# Fitting a minibinder to a PhoP family regulator

The site on this PhoP family transcriptional regulator from Nocardioides posed a problem of mixed chemistry. Its helices presented charges beside aromatic rings, and an adjoining loop mingled further rings with serines and threonines. A binder had to cover greasy surface while satisfying the polar groups around it.

Target sequence: MLEVQEIRLDPEERRTWRGGEEIVLSRKEFDLVYALMTRAGDIVSREDLMREVWHTTFWTSSKTIDVHLGWVRRKLGDDSRQPHLITTIRGRGLRFETEDLRNGS

Starting 68-residue binder: SRDVKIAKKILDRAIDFFAANAGKKSEKEFRERLEKFLEELKEKVNEEVYKNFKKQLEEFVEEFLENR

Here is the predicted structure of the unmutated complex.
């Protein structure tokens, strides 16, 4: 069982919750979130995500990561313009944030 | 290589098409358009590249239809 902020994953059962509400993720969406959450706070490169989730860097396009990220953000309640869960780090990759830094007061 | 580059461009165009039209077309229209992308791919790349990218494109479209 992994938990970061309000998101919980059960990798054995492949189940996901946001707070108390279960969220249904597709296979690739779950694998994307899992890959990021196991390394929460660290930047995960798009190449590593392609290798781990799509199982190839050769037979696909990284654009599919961006589309899946959009679906994941919507399902997890993460705002793509000002996210608190998954941050895009330009030129480096994606990071699952360990805490919500949007609200300073 | 050259065929893989061509296939990646076709895949990118397909992804852009589906994303841009997510609320505007029926499942039937999306599946018809998928077939056109697959025919273009088959015409432009060798069998190995076609087979691998066909799998990726078909998987993407099924996920897209589930998420639209």
């Amino acid at each position: 069982m992994l938990e970061v902020q309000e998101i919980r994953l059960d990798p054995e059962e492949r189940r996901t919750w946001r707070g108390g509400e279960e969220i249904v993720l597709s296979r690739k969406e779950f694998d994307l979130v899992y890959a990021l959450m196991t390394r929460a706070g660290d930047i995960v490169s798009r190449e590593d995500l392609m290798r781990e989730v799509w199982h190839t860097t050769f037979w696909t396009s990284s654009k599919t990561i961006d589309v899946h990220l959009g679906w994941v953000r919507r399902k997890l309640g993460d705002d793509s313009r000002q996210p608190h869960l998954i941050t895009t780090i330009r030129g480096r990759g994606l990071r699952f944030e360990t805490e919500d830094l949007r609200n300073g007061s | 290589s050259r065929d893989v580059k061509i296939a990646k461009k076709i895949l990118d165009r397909a992804i852009d098409f589906f994303a841009a039209n997510a609320g505007k077309k029926s499942e039937k229209e999306f599946r018809e358009r998928l077939e056109k992308f697959l025919e273009e791919l088959k015409e432009k790349v060798n069998e190995e590249v076609y087979k691998n990218f066909k799998k990726q494109l078909e998987e993407f479209v099924e996920e897209f239809l589930e998420n639209r």

Every structure and binding effect described here was computed, not measured. The binder met the target through its first and third helices. Each candidate was built on the running best and compared with it, and its changes were carried forward only where stated. Residues belong to the binder unless assigned to the target.

## Gln56Lys + Glu63Arg

Gln56 lay against target Thr60, while Glu63 paired with target Lys28, hydrogen-bonded to target His68 and touched target Trp71. Once these changes were introduced, predicted binding became much weaker. No reliable pose emerged. Placing a positive charge near the target's lysine was a plausible cause, though Lys56 could have contributed.

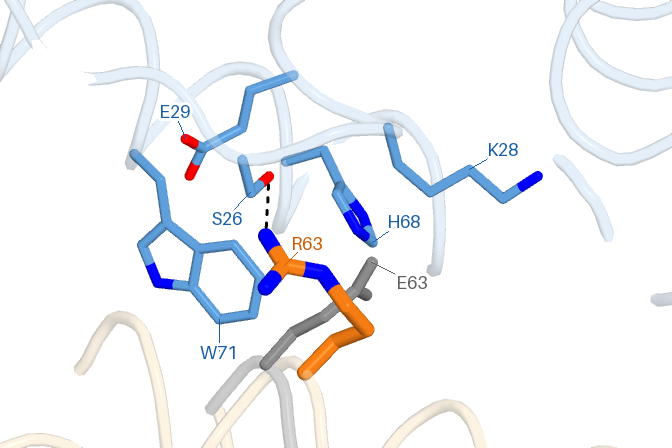
Glu63Arg beside target Lys28, His68 and Trp71, with the old side chain gray, the new one orange and target residues blue. Dashes in these pictures mark polar contacts in a single prediction; the description keeps to bonds found in a majority of the models.

## Phe60His + Phe64Ala

Both phenylalanines rested on target Trp71, and Phe60 also reached target Val67. Set against the running best, the candidate was predicted to bind less well. His60 only grazed those residues, Ala64 still met the tryptophan, and Asn67 lost its hydrogen bond to target Lys75. Reduced nonpolar cover may have been responsible.

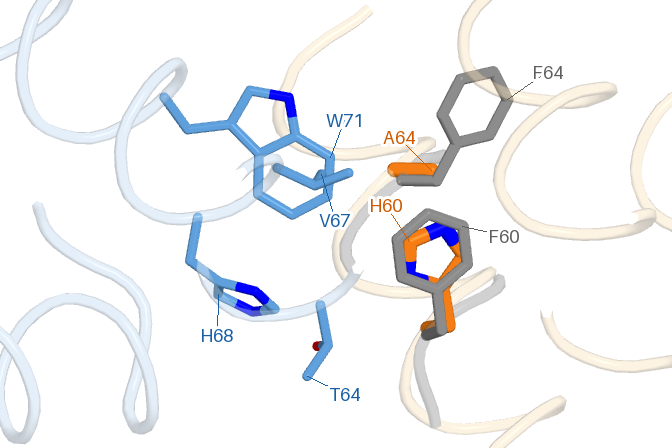
Phe60His + Phe64Ala near target Val67, His68 and Trp71.

## Asn52Met + Glu63Trp

Asn52 touched target Trp59, and Glu63 engaged target Lys28, His68 and Trp71. The computed verdict on this pair was strongly destabilizing for binding. No dependable pose was found, so the idea that a bulky indole could not stand in for the acid remained conjecture.

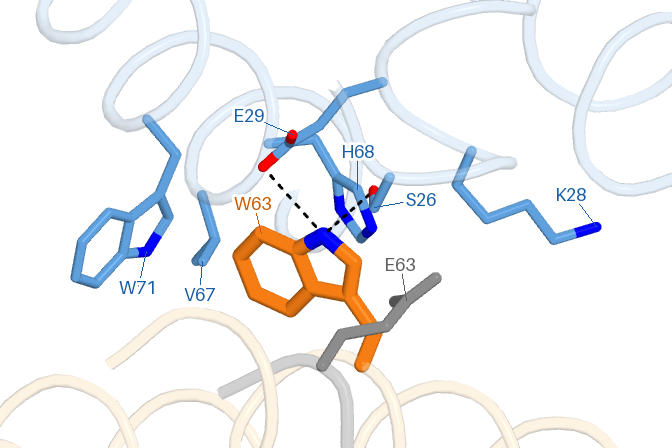
Glu63Trp among target Lys28, His68 and Trp71.

## Phe64Leu

Phe64 lay against target Trp71. The leucine candidate was dropped, with far poorer predicted binding. Leu64 still touched the tryptophan, but Asn67 no longer did, and Glu63 traded its salt bridge with target Lys28 for a hydrogen bond to target Ser26. The flat phenyl ring may have seated this end of the helix in a way that other shapes could not.

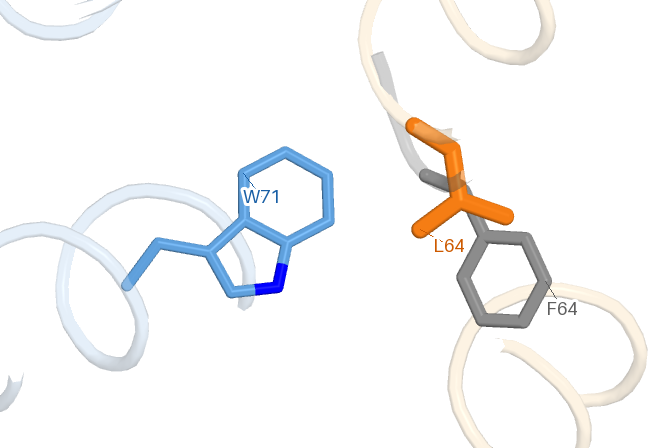
Phe64Leu against target Trp71.

## Lys8Gly + Glu63Asp

Lys8 leaned on target Thr60, and Glu63 spanned target Lys28, His68 and Trp71. Together the changes made the modelled binder stickier, and both entered the running best. Gly8 hardly reached the threonine. Asp63 gave up the salt bridge but kept the hydrogen bond to target His68 and contact with target Trp71. Elsewhere, Glu48 and Asn52 met target Phe58, and Asn52 bonded to target Thr56. Shorter side chains perhaps let the binder settle differently, but neither change was isolated.

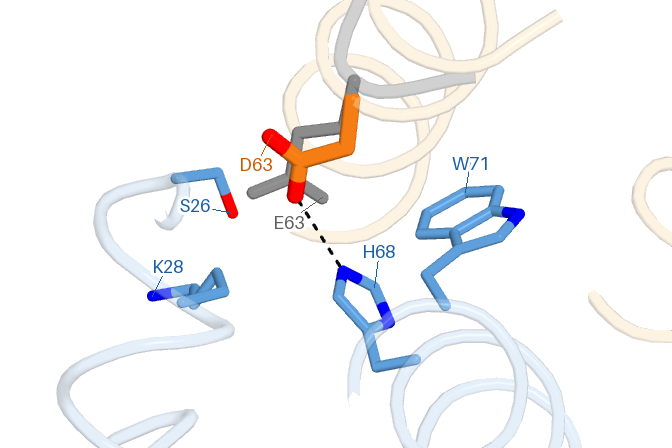
Glu63Asp near target Lys28, His68 and Trp71.

## Asn52Asp

Asn52 now hydrogen-bonded to target Thr56 and touched target Phe58. With aspartate in its place, the binder was predicted to hold tighter, and this became the running best. Asp52 contacted target Thr56, Thr57 and Phe58, bonding to the backbone of the last two. A carboxylate can accept hydrogen bonds at both oxygens, which probably suited the loop's NH groups. Asp12 also switched its hydrogen bond from target Ser61 to the backbone of target Lys63.

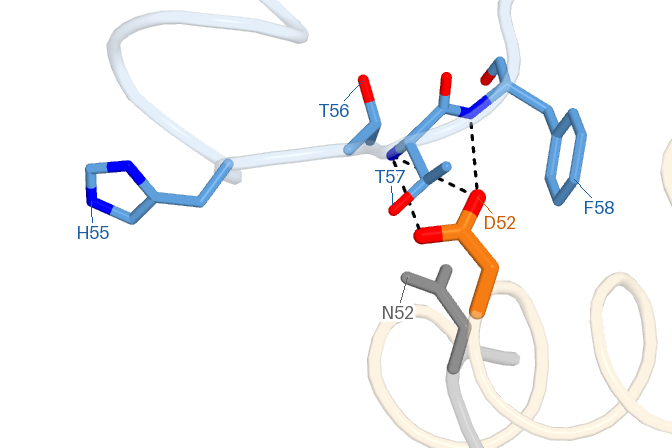
Asn52Asp beside target Thr56, Thr57 and Phe58.

## Leu11Phe + Glu59Asp

Leu11 brushed target Ser62 and Thr64, and Glu59 formed a salt bridge with target Lys28. Compared with the running best, this candidate's predicted binding was far inferior. Asp59 kept the bridge and Phe11 reached target Thr64, but Asp12 lost its backbone bond. The larger ring may have nudged the first helix out of position.

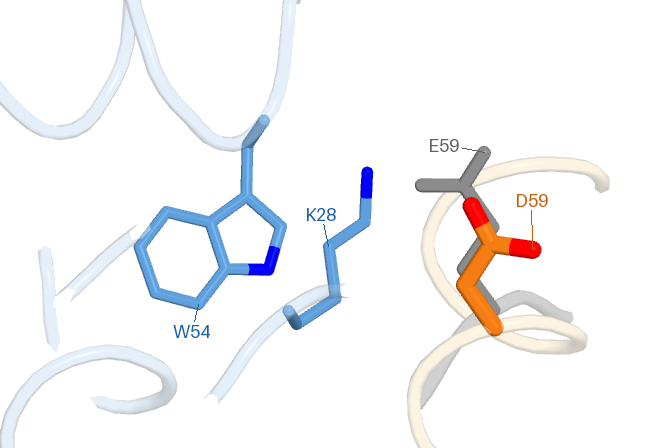
Glu59Asp near target Lys28 and Trp54.

## Gln56Leu + Glu59Asp

Gln56 rested on target Thr56, and Glu59 paired with target Lys28. The calculation judged these changes destabilizing for binding. Leu56 found target Trp54 and Phe58, while Asp59 scarcely reached the lysine and Asp12 again lost its backbone bond. The new greasy contacts apparently failed to repay the polar losses.

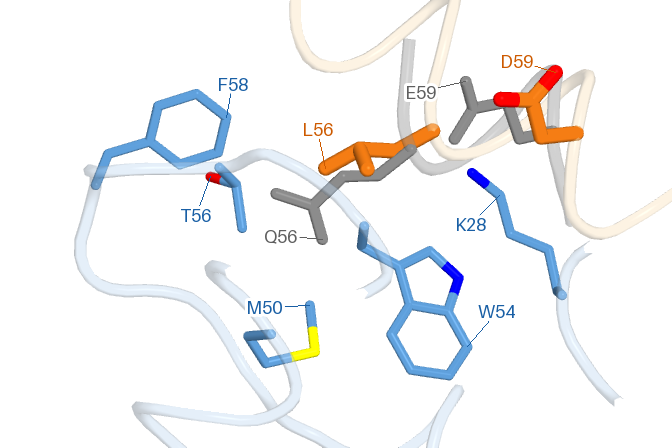
Gln56Leu + Glu59Asp near target Lys28, Trp54, Thr56 and Phe58.

## Phe30Leu + Phe60Val

Phe30, in the second helix, had no persistent target contact, whereas Phe60 touched target Val67, His68 and Trp71. This candidate was a keeper, predicted to bind better, and became the running best. Leu30 stayed off the interface and Val60 merely skimmed target His68, but Phe64 gained target Val67 and Ile15 regained target Thr64. Less bulk may have let these neighbors approach, although an indirect effect of Leu30 could not be excluded.

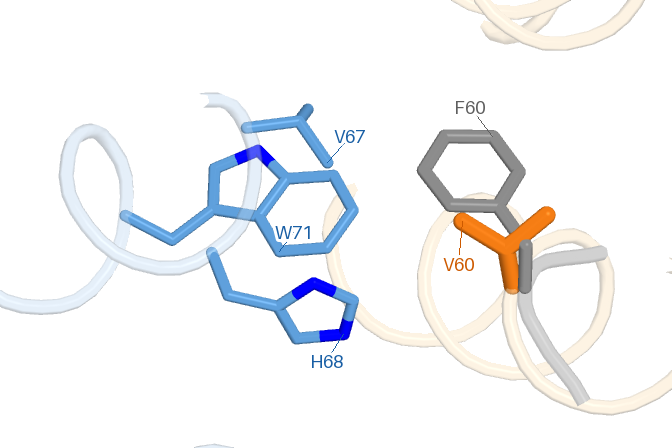
Phe60Val facing target Val67, His68 and Trp71.

## Asp52Asn + Val60Phe

Asp52 held the backbone of target Thr57 and Phe58, and Val60 lightly touched target His68. Reverting both left the binder less sticky in the model. Phe60 recovered target Val67 and Trp71, but Asn52 bonded to target Thr56 instead of the backbone, and Asp12 lost its backbone bond too. The result fitted the earlier preference for aspartate at 52.

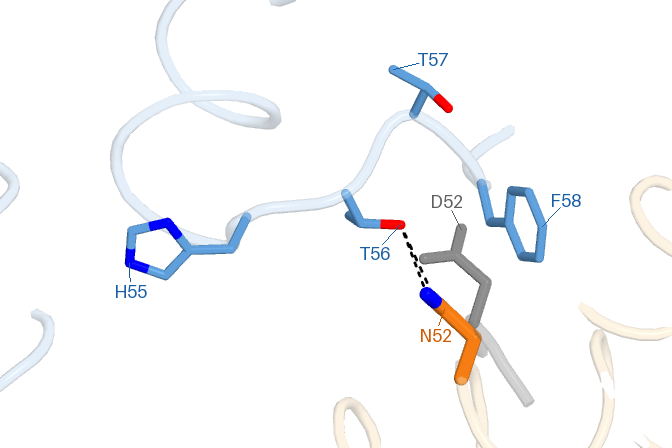
Asp52Asn beside target Thr56, Thr57 and Phe58.

## Asp12Glu + Glu66Asp

Asp12 touched target Ser62 and bonded to the backbone of target Lys63, while Glu66 grazed target Ser26. With both acids swapped, predicted binding became much weaker. Glu12 bonded to target Ser61 instead, and Asp66 made no lasting contact. An extra methylene probably spoiled the backbone geometry at 12, so preserving charge was not enough.

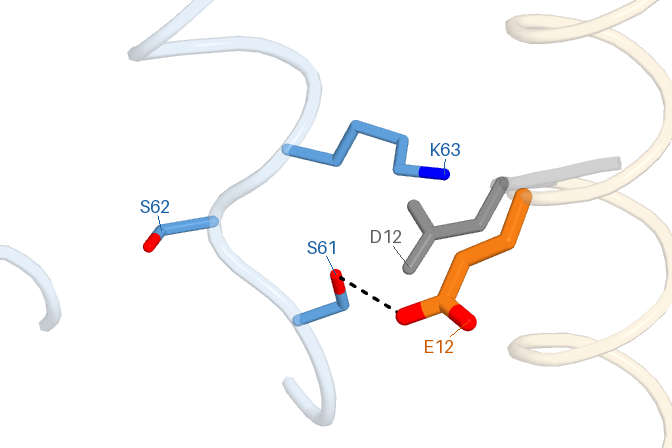
Asp12Glu near target Ser61, Ser62 and Lys63.

## Phe64Tyr + Asn67Lys

Phe64 covered target Val67 and Trp71, and Asn67 touched that tryptophan while hydrogen-bonding to target Glu29 and Lys75. Beside the running best, the candidate's computed binding proved inferior. Tyr64 kept only the tryptophan. Lys67 gained a salt bridge to target Glu29 but sat close to target Lys75. A neutral amide, both donor and acceptor, likely suited these opposite charges better.

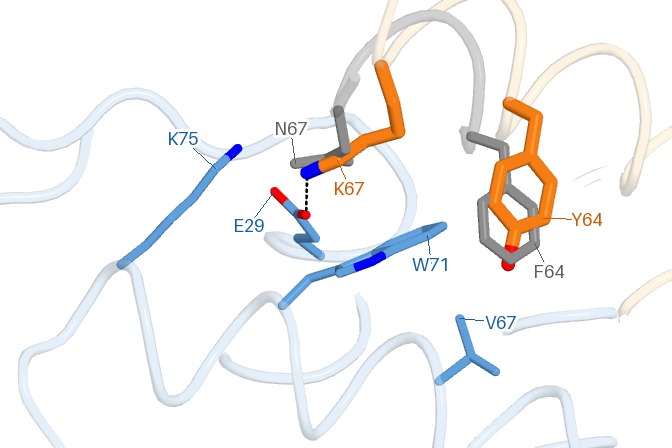
Phe64Tyr + Asn67Lys among target Glu29, Val67, Trp71 and Lys75.

## Glu66Leu + Asn67Gly

Glu66 just reached target Ser26, and Asn67 linked target Glu29 and Lys75 beside target Trp71. The predicted verdict was destabilizing for binding. Neither new residue held a steady contact. Losing the asparagine's hydrogen bonds seemed the likelier cost, and glycine may also have loosened the helix end.

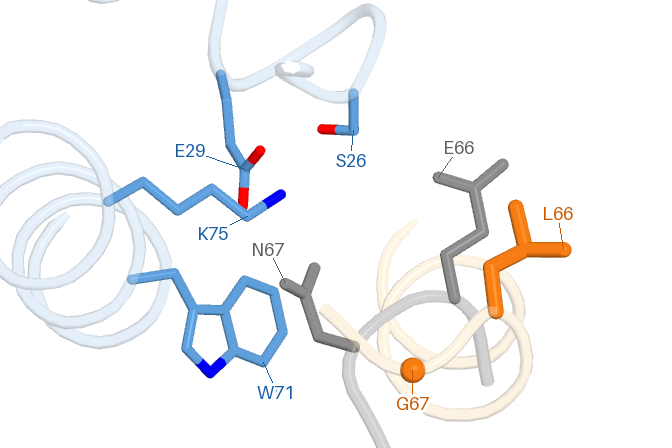
Glu66Leu + Asn67Gly near target Ser26, Glu29, Trp71 and Lys75.

## Asp16Arg + Glu59Val

Asp16 and Glu59 formed salt bridges with target Lys63 and Lys28, respectively. The candidate was set aside because it was expected to bind worse. Arg16 brought a positive charge near target Lys63, and Val59 touched target Lys28 without offering a countercharge. Either lost ion pair could have mattered.

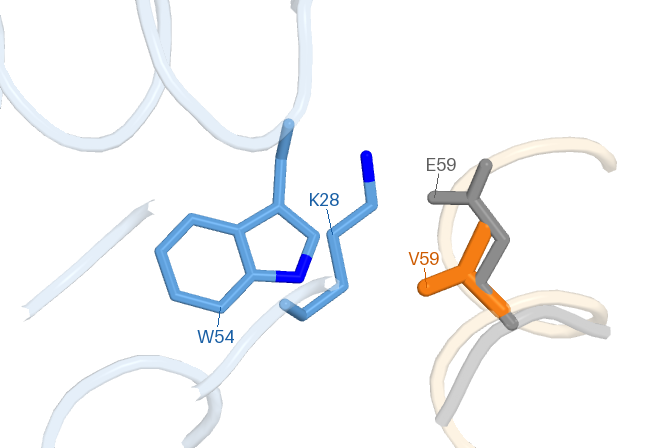
Glu59Val near target Lys28 and Trp54.

## Leu11Phe + Asp52Asn

Leu11 skirted target Ser62 and Thr64, and Asp52 gripped the target loop's backbone. These changes rendered the modelled binder far less sticky. Phe11 met target Thr64 while Ile15 lost it, and the backbone bonds from positions 12 and 52 both disappeared. Crowding at 11 may have compounded the loss of the carboxylate.

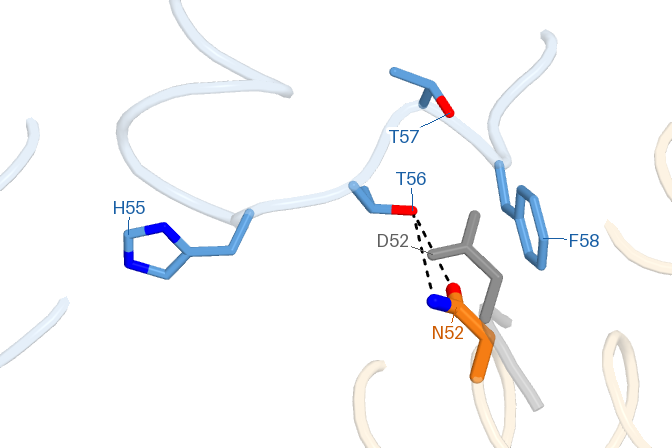
Asp52Asn alongside target Thr56, Thr57 and Phe58.

## Val49Ile + Asp63Lys

Val49 rested on target Phe58, and Asp63 bonded to target His68 beside target Trp71. Once both were replaced, the predicted hold became much weaker. The pose shifted, and neither new residue kept a stable contact. As with arginine earlier, a long cation at 63 probably suited this patch poorly, though Ile49 was not tested separately.

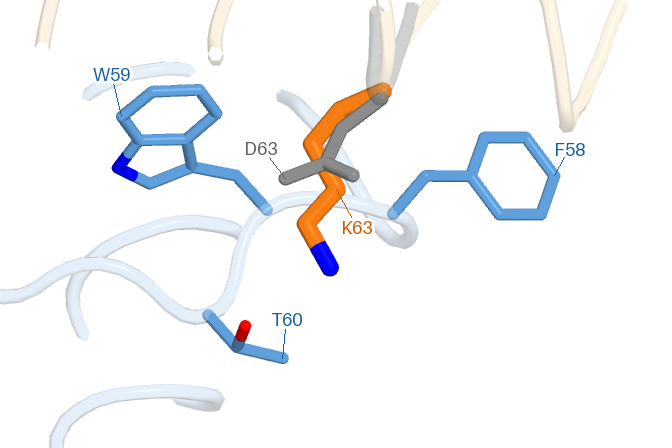
Asp63Lys, with the old binder laid onto the new pose and target Phe58, Trp59 and Thr60 drawn.

## Asp52Asn + Asp63Glu

Asp52 bonded to the backbone of target Thr57 and Phe58, and Asp63 to target His68. Against the running best, the double reversion was predicted to be markedly inferior. Asn52 again forfeited the backbone bonds. Glu63 kept the histidine and added a bond to target Ser26, but approached the negative charge of target Glu29. That repulsion may have added to the cost at 52.

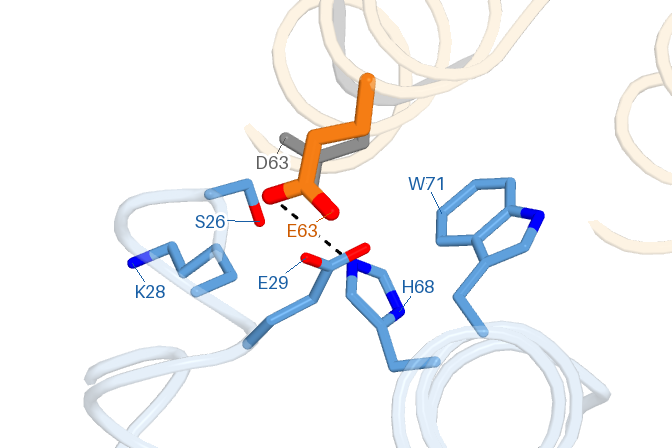
Asp63Glu among target Ser26, Lys28, Glu29, His68 and Trp71.

## Asp12Met

Asp12 lay against target Ser62 and Lys63, bonding to the latter's backbone. The computed verdict on methionine was severely destabilizing for binding. Met12 touched only target Ser61, and Asp52 lost its bond to the backbone of target Thr57. Taken with the glutamate result, this suggested that the position needed a short hydrogen-bond acceptor.

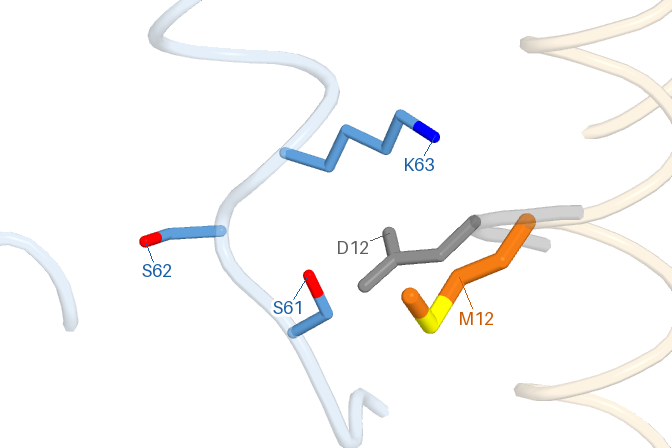
Asp12Met near target Ser61, Ser62 and Lys63.

## The resulting design and what the predictions favored

The overall best carried Lys8Gly + Phe30Leu + Asn52Asp + Phe60Val + Glu63Asp. It was predicted to bind far better than the starting design, with a confidently modelled interface.

Final sequence: SRDVKIAGKILDRAIDFFAANAGKKSEKELRERLEKFLEELKEKVNEEVYKDFKKQLEEVVEDFLENR

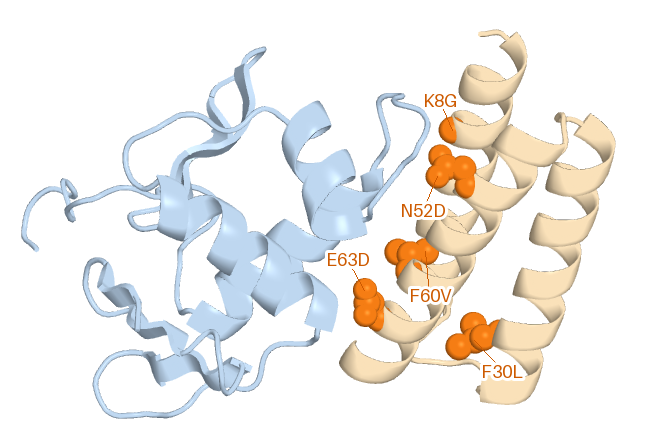
The whole final complex, with the target pale blue, the binder pale orange and side chains that differ from the start as orange spheres.

The predictions favored short acids at three anchors: Asp12 at the backbone of target Lys63, Asp52 at the backbone of target Thr57 and Phe58, and Asp63 at target His68. Asp16 and Glu59 answered the target's lysines, and neutral Asn67 bridged target Glu29 and Lys75. Phe64 supplied a ring against target Val67 and Trp71, while Val4, Ile15, Val49 and Phe53 added nonpolar cover. Small residues at 8 and 60 accompanied predicted gains, though only in paired changes.

Single changes argued most directly against methionine at 12, asparagine at 52 and leucine at 64. Paired changes also cautioned against longer acids at 12 and 63, cations at 16, 63 and 67, and bulky rings at 11 and 63. In these models, the target favored well-placed backbone hydrogen bonds over added bulk.